# Tuning a nanobody against a cystatin domain

The target, a cystatin domain-containing protein from Flavobacteriales: MSNETVSKQNTIVGGWTAYGPLTTSDRIVFDEATKNGQILGVDYTPEEVSTQVVAGMNYRFLCTAKPVAPQPIQFKAIVEIYKSLEGSLHVTGIQRL

The starting binder, a 120-residue nanobody: QVQLQESGGGLVQAGGSLRLSCAASGSISSIDLIGWYRQAPGKEREFVAGISKRGKTLYADSVKGRFTISRDNDTVYLQMNSLKPEDTAVYYCAAIELDRSRPGAYYAYWGQGTQVTVSS

Co-folded model of the target and the binder:
């Protein structure tokens, strides 16, 4: 077997669904990965989701984020989650908008 | 390096069937999923169906019950039944290799695409 293969990384822009409402299964993924949306003193409420099948699933949840405070200033954020084919869940990023 | 060769596209009447094939070659032992994506004019490429190296199948909701993915050695097949005009797209075979060092990171290898056109 030849091992002379040039390493080619095609970072594919695309393959994501349009943002839309969460299914029941999407909501379960979000809740289990994020401990019901509570990350480091901020409550994230997912409003829409976009998904990308890899080997497993990448999720981008468009969230309203509300710091836990008496009069919080809300902001929008994208919470990124990966679910493996085996079912493991990983928060992979949070991007403030 | 992975090479993918698609075949089986064409023009078909609504309600008809087509079978797409994707022959994979090269360093395929590291590939975690081989599947099909499609892109209609003016739309982003979307997932259709995939099969993992351990035989798990995945389907987009829009094709469940109509499309069947299967694998025979290094060739992946997509049987498309009950075709609708909205299935018209370029269908791409893709091979996905996970980057085990970063959850959700991956490398993708793409075929050249094959046109499927479903006329009413």
């Amino acid at each position: 077997m030849s091992n002379e293969t040039v390493s080619k990384q095609n970072t594919i822009v695309g393959g994501w669904t349009a943002y839309g409402p969460l299914t029941t299964s999407d909501r379960i993924v979000f809740d289990e990965a994020t401990k019901n949306g509570q990350i480091l003193g901020v409550d994230y409420t997912p409003e829409e989701v976009s998904t990308q099948v890899v080997a497993g699933m990448n999720y981008r949840f468009l969230c309203t984020a509300k710091p836990v405070a008496p009069q919080p200033i809300q902001f929008k954020a994208i919470v990124e989650i990966y679910k493996s084919l085996e079912g493991s869940l990983h928060v992979t990023g949070i991007q403030r908008l | 390096q992975v090479q993918l060769q698609e075949s089986g596209g064409g023009l078909v009447q609504a309600g008809g069937s087509l079978r797409l094939s994707c022959a994979a070659s090269g360093s395929i032992s590291s590939i975690d999923l081989i599947g099909w994506y499609r892109q209609a004019p003016g739309k982003e490429r979307e997932f259709v169906a995939g099969i993992s190296k351990r035989g798990k199948t995945l389907y987009a909701d829009s094709v469940k019950g109509r499309f069947t993915i299967s694998r025979d050695n290094d060739t992946v097949y997509l049987q498309m039944n009950s075709l609708k005009p909205e299935d018209t797209a370029v269908y791409y075979c893709a091979a996905i290799e996970l980057d085990r060092s970063r959850p959700g990171a991956y490398y993708a290898y793409w075929g050249q695409g094959t046109q499927v056109t479903v006329s009413s």

The site includes the target's strand residues Val53, Asn58, Tyr82 and His90 and its loop residues Val13, Val54, Ala55 and Leu85. Numbering is sequential along each chain, without an antibody scheme. All structures and binding outcomes here are computed predictions, not laboratory measurements.

Every substitution is in the binder. Each mutant is built from and compared with the working design, the best so far.

## L98M

Leu98, in CDR3, rests on the target's Ala55. Suppose someone swaps in methionine: is that an upgrade?

Prediction: Yes, an upgrade, and L98M enters the working design. Met98 reaches target Val54 and Tyr82 as well as Ala55, so its longer, flexible side chain probably covers this hydrophobic patch better. Elsewhere, binder Tyr106 gains contact with target Ile12, while binder Arg54 loses its salt bridge to target Glu86.

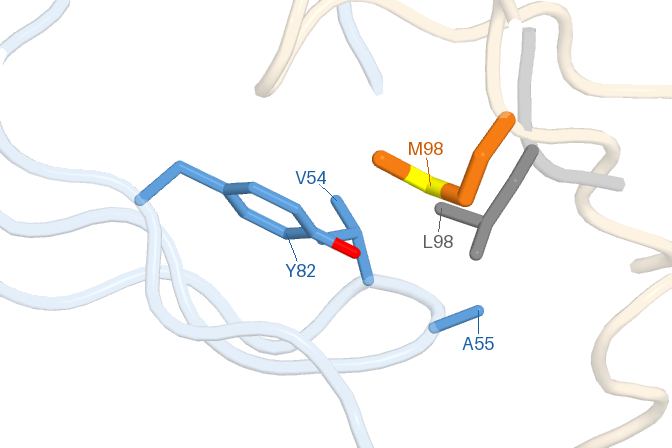
L98M beside target Val54, Ala55 and Tyr82, with the old side chain gray, the new one orange and target residues blue. Throughout, dashed lines are the polar contacts of just the one model drawn; the description keeps to bonds found in a majority of the models.

## Y106L and Y107R

In CDR3, Tyr106 lies against target Ile12, Val13, Gln52 and Val54, hydrogen-bonding to Gln52 and the Val13 backbone. Tyr107 meets target Lys8. Would these substitutions help or hurt?

Prediction: Hurt, badly. Leu106 keeps only Val54, and Arg107 just grazes target Gln9 and Asn10. Losing contacts with little in return may explain it, though neither substitution is isolated.

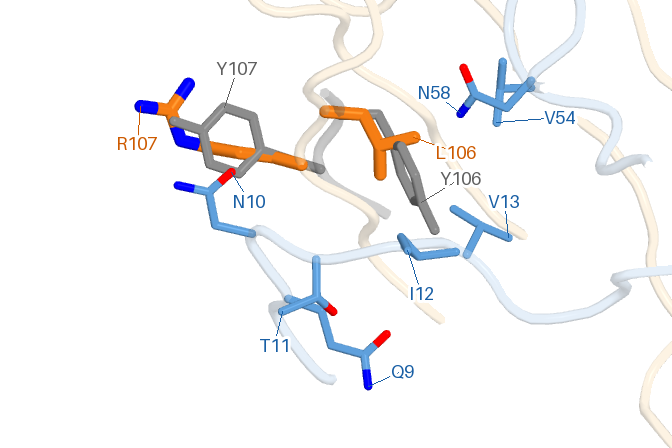
Y106L and Y107R near target Gln9, Asn10 and Val54.

## K56N and I96R

CDR2's Lys56 hydrogen-bonds to the backbone of target Leu85, and CDR3's Ile96 sits against target Val54. How would a binder carrying both substitutions fare?

Prediction: Likely far worse, with no reliable binding position. Arginine brings charge to a nonpolar contact and asparagine has less reach than lysine; either could be responsible.

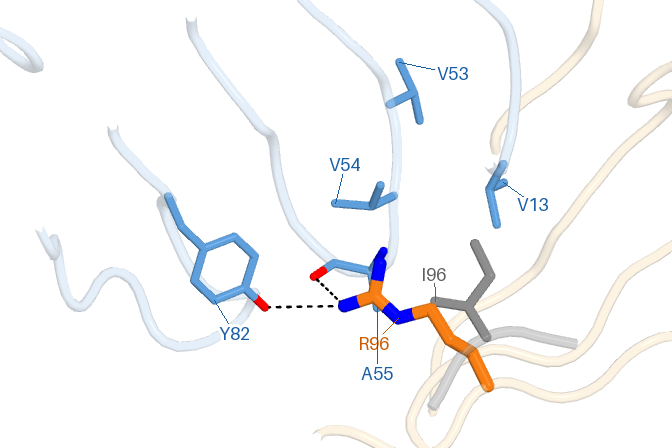
I96R near target Val13, Val53 and Val54.

## A108P

Ala108, in CDR3, touches target Val13. What would you expect from proline here?

Prediction: Expect roughly unchanged binding. Pro108 makes the same contact and apparently adds nothing, so alanine stays.

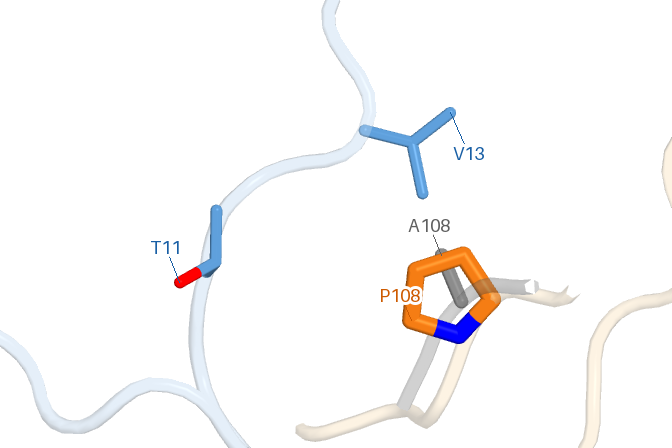
A108P beside target Thr11 and Val13.

## L33I

CDR1's Leu33 leans on target Ala55. Would its isomer be a gain or a loss?

Prediction: A loss. Ile33 still touches Ala55, so the contacts offer no explanation; branching nearer the backbone may fit less comfortably.

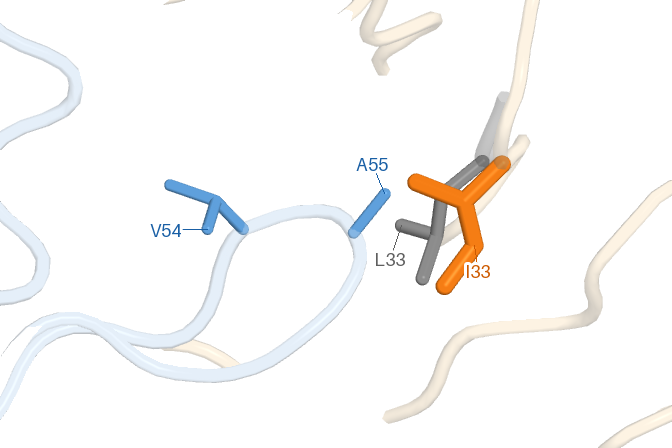
L33I beside target Val54 and Ala55.

## L33F, Y106D and Y109K

Leu33 meets target Ala55, Tyr106 spans target Ile12, Val13, Gln52 and Val54, and CDR3's Tyr109 touches target Ser7 and Lys8. What happens if all three change?

Prediction: Binding gets much weaker, and the binder cannot be placed with confidence. Extra bulk at 33, an acid among hydrophobic residues and a lysine near the target's own lysine are all plausible causes.

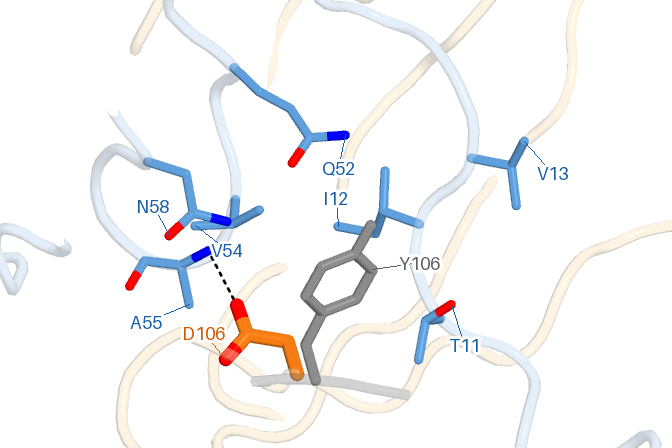
Y106D near target Ile12, Val13, Gln52 and Val54.

## L58D and I96T

CDR2's Leu58 skims target Val53 and Leu85, while Ile96 contacts target Val54. Suppose both turn polar: is that an upgrade?

Prediction: No, a steep downgrade, with no dependable docking. Aspartate may be costly beside two nonpolar target residues, but this pair cannot separate its effect from threonine's.

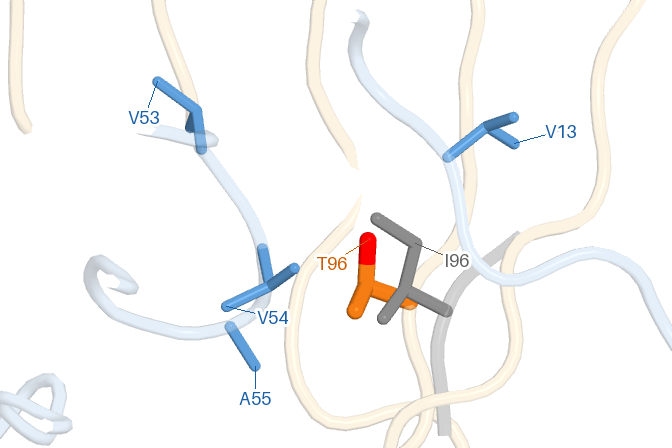
I96T near target Val13, Val53 and Val54.

## E97I and G104N

In CDR3, Glu97 forms a salt bridge with target Lys8, and the Gly104 backbone hydrogen-bonds to target Asn58. Would replacing both help or hurt?

Prediction: Hurt, severely, leaving the binding position uncertain. Isoleucine cannot form the salt bridge, and asparagine may crowd the close backbone approach.

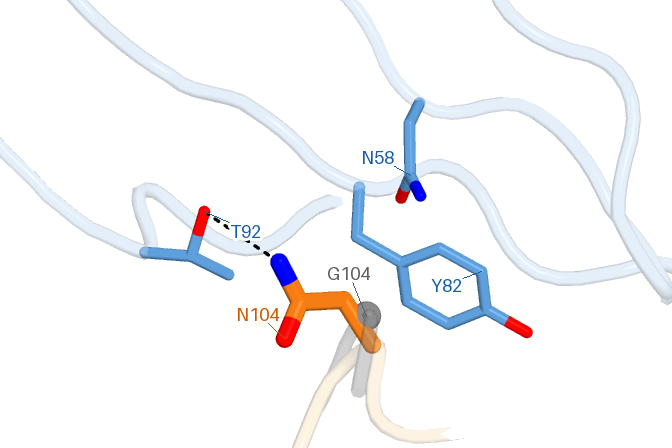
G104N near target Asn58, Tyr82 and Thr92.

## P103M

Pro103, in CDR3, lies against target His90. How would the binder fare with methionine there?

Prediction: Likely worse, although Met103 keeps His90 and adds target Tyr82. Proline's hold on the loop's shape may be worth more than the extra contact.

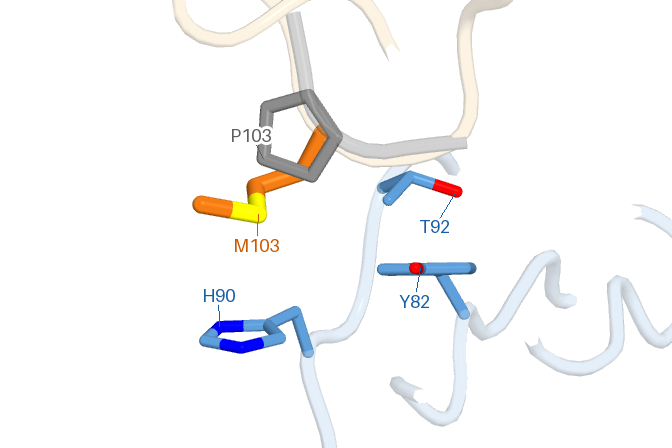
P103M beside target Tyr82 and His90.

## K56Y, R102T and G104T

Lys56 bonds to the backbone of target Leu85 and Gly104 to target Asn58, while CDR3's Arg102 has no lasting partner on the target. What would you expect from replacing all three?

Prediction: Expect much weaker binding. No trustworthy complex emerges; both hydrogen bonds may be disturbed, but the blame cannot be divided.

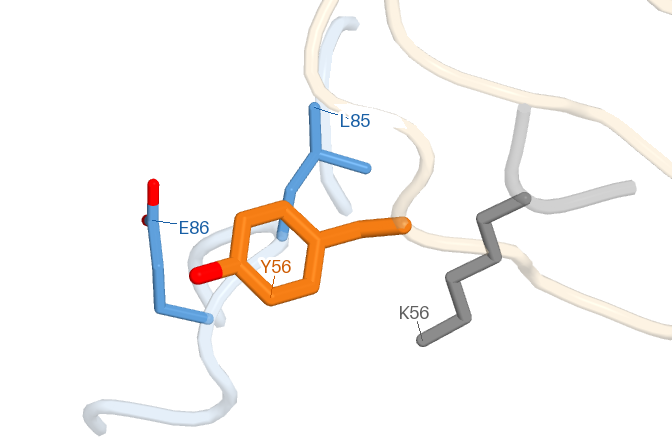
K56Y near target Leu85 and Glu86.

## P103L

Pro103 again starts against target His90. Would leucine be a gain or a loss?

Prediction: A loss. Leu103 retains His90, and binder Asp32 gains contact with target Ala55. As with methionine, the cost may lie in loosening the loop.

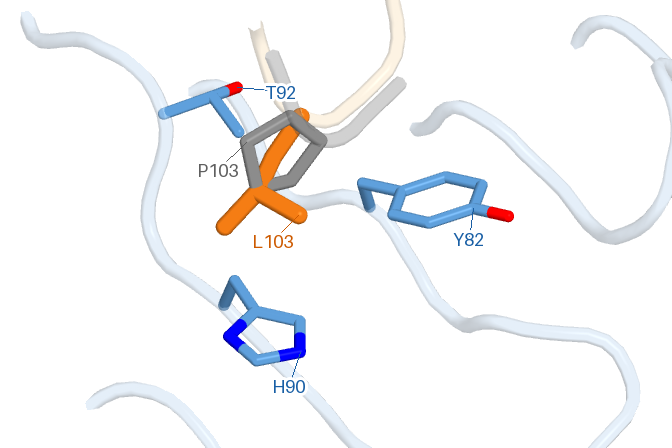
P103L beside target Tyr82, His90 and Thr92.

## I96T, Y107R and Y109N

Ile96 touches target Val54, Tyr107 target Lys8, and Tyr109 target Ser7 and Lys8. What happens to binding with these three substitutions?

Prediction: It is roughly unchanged, and the working design stays. The binder shifts: Thr96 keeps Val54, Arg107 has no stable contact, Asn109 brushes target Asn10, and binder Tyr106 leaves target Ile12. Thr96 and Arg107 are thus tolerable here, which points toward L58D and Y106L in the earlier pairs, without proving either responsible.

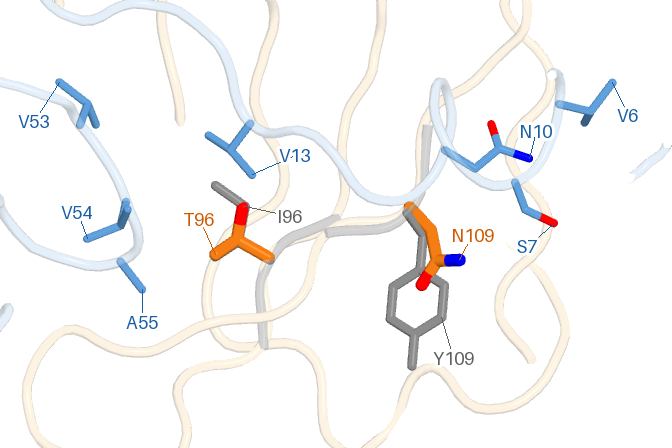
I96T and Y109N near target Ser7, Asn10 and Val54.

## G104P and Y107T

Gly104 makes its backbone bond to target Asn58, and Tyr107 meets target Lys8. Suppose someone swaps in proline and threonine: is that an upgrade?

Prediction: No, a large downgrade, without a credible docking. Proline restricts the backbone and lacks an amide hydrogen, which could upset the bond, though Y107T may contribute.

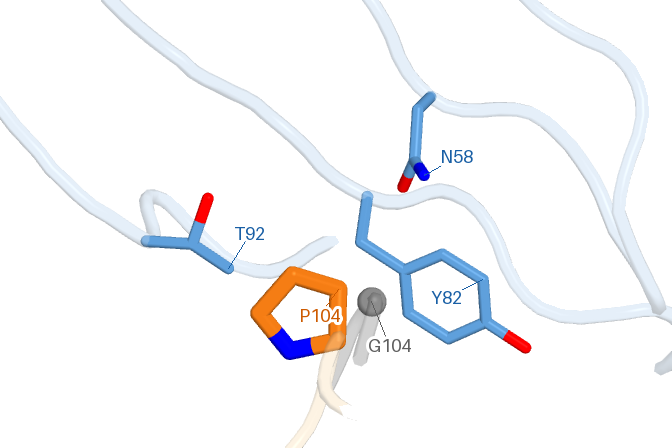
G104P near target Asn58, Tyr82 and Thr92.

## I96E

Ile96 makes a nonpolar contact with target Val54. Would glutamate help or hurt?

Prediction: Hurt, greatly, and the binder finds no settled position. This lone substitution suggests that burying a charge against Val54 is expensive, whereas neutral threonine can be accommodated.

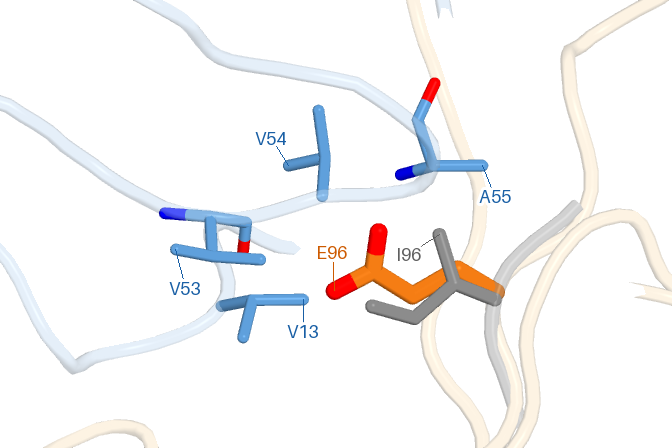
I96E laid onto the earlier design's pose, near target Val13, Val53 and Val54.

## I96F, G104Y and Y106S

Ile96 contacts target Val54, Gly104 bonds to target Asn58, and Tyr106 covers target Ile12, Val13, Gln52 and Val54. How would the triple mutant fare?

Prediction: Likely far worse, with its placement unresolved. Two new rings may crowd the interface while serine gives up surface, but their effects are entangled.

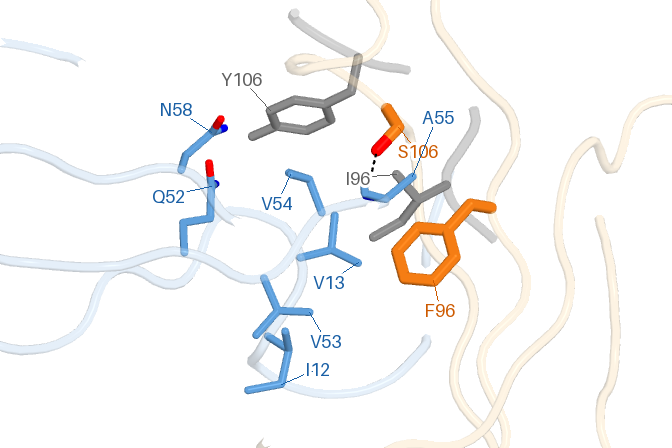
Y106S and I96F near target Val13, Gln52 and Val54.

## D32Y

CDR1's Asp32 only grazes target Ala55 and Leu85. What would you expect from tyrosine?

Prediction: Expect far weaker binding, with no convincing complex. So light a contact explains little; the ring may lack room, or aspartate may support CDR1's shape.

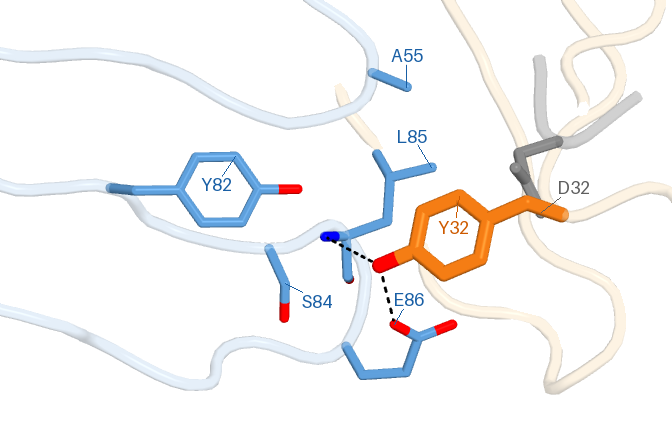
D32Y near target Ala55 and Leu85.

## D99S and Y107E

CDR3's Asp99 makes no consistent target contact, and Tyr107 rests on target Lys8. Would this pair be a gain or a loss?

Prediction: A gain, and both join the working design. Ser99 remains unengaged, Glu107 lightly touches target Ser7, and binder Tyr106 loses target Ile12. These contacts do not explain the gain. Moving a negative charge toward target Lys8 might help, but no new salt bridge appears.

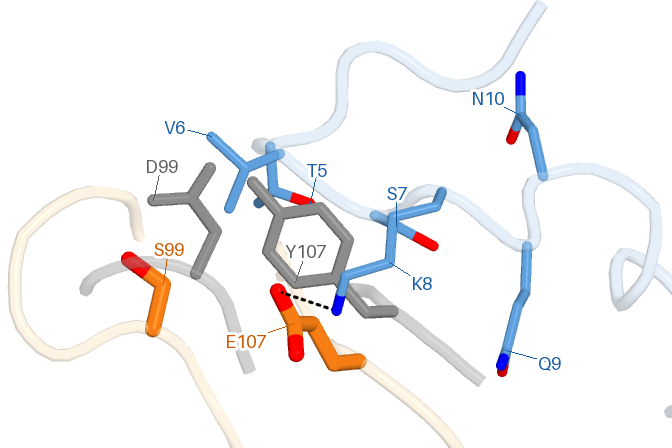
Y107E and D99S near target Ser7 and Lys8.

## E107V

Glu107 now sits at the fringe of target Ser7. What happens if it becomes valine?

Prediction: Binding gets much weaker. The binder moves, and Val107 only skims target Val54. Valine apparently finds no good seat in this version of the loop.

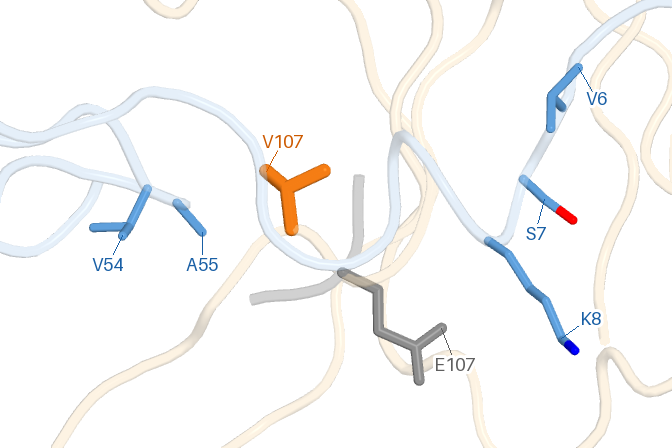
E107V near target Ser7, Lys8 and Val54.

## A105E, Y106A and E107V

CDR3's Ala105 has no regular target contact, Tyr106 touches target Val54 and hydrogen-bonds to target Gln52, and Glu107 brushes target Ser7. Suppose all three are swapped: is that an upgrade?

Prediction: Yes, an upgrade, and all three are kept. The binder shifts, with Glu105 unengaged, Ala106 on Val54 and Val107 against target Thr11. Binder Tyr37 and Ile96 gain target Val13, and Ala108 forms a backbone-to-backbone hydrogen bond with Thr11.

Removing the tyrosine ring may let the target's Thr11–Val13 stretch settle closer. Since E107V alone is predicted to be harmful, the gain depends on one or both of its companions.

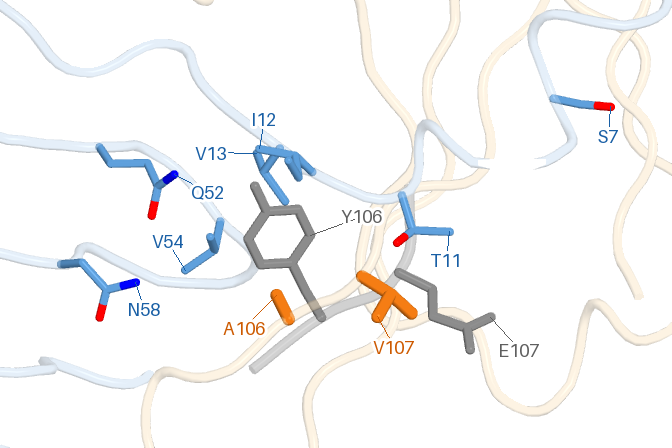
Y106A and E107V near target Thr11, Val13 and Val54.

## What this target wants

The best design overall carries L98M, D99S, A105E, Y106A and Y107V. It is predicted to bind far better than the start, through a confidently modelled interface.

Final sequence: QVQLQESGGGLVQAGGSLRLSCAASGSISSIDLIGWYRQAPGKEREFVAGISKRGKTLYADSVKGRFTISRDNDTVYLQMNSLKPEDTAVYYCAAIEMSRSRPGEAVAYWGQGTQVTVSS

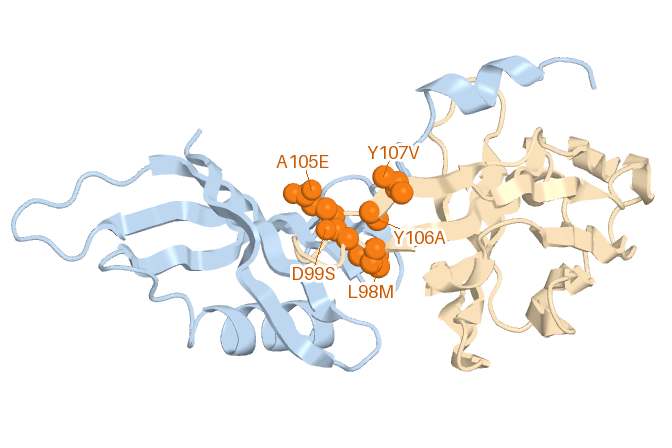
The final complex, with the target pale blue, the binder pale orange and side chains that differ from the start as orange spheres.

The predictions favor hydrophobic cover for target Val13, Val53, Val54, Ala55 and Tyr82. The binder supplies it through flexible Met98, uncharged Ile96, Leu33 and the framework aromatics Tyr37 and Phe47.

Hydrogen bonds to the target's backbone surround this patch: binder Tyr37 to Val53, Lys56 to Leu85, Ala108 to Thr11, and framework Trp110 to Asn10 and Ile12.

In CDR3, the predictions favor rigid Pro103 against target His90 and Gly104 beside target Asn58, although every glycine replacement comes with other substitutions. Small Ala106 and nonpolar Val107 are favored as a set with Glu105.

They argue against charge at binder position 96, tyrosine at 32, isoleucine at 33, methionine or leucine at 103, and valine at 107 without its accompanying substitutions.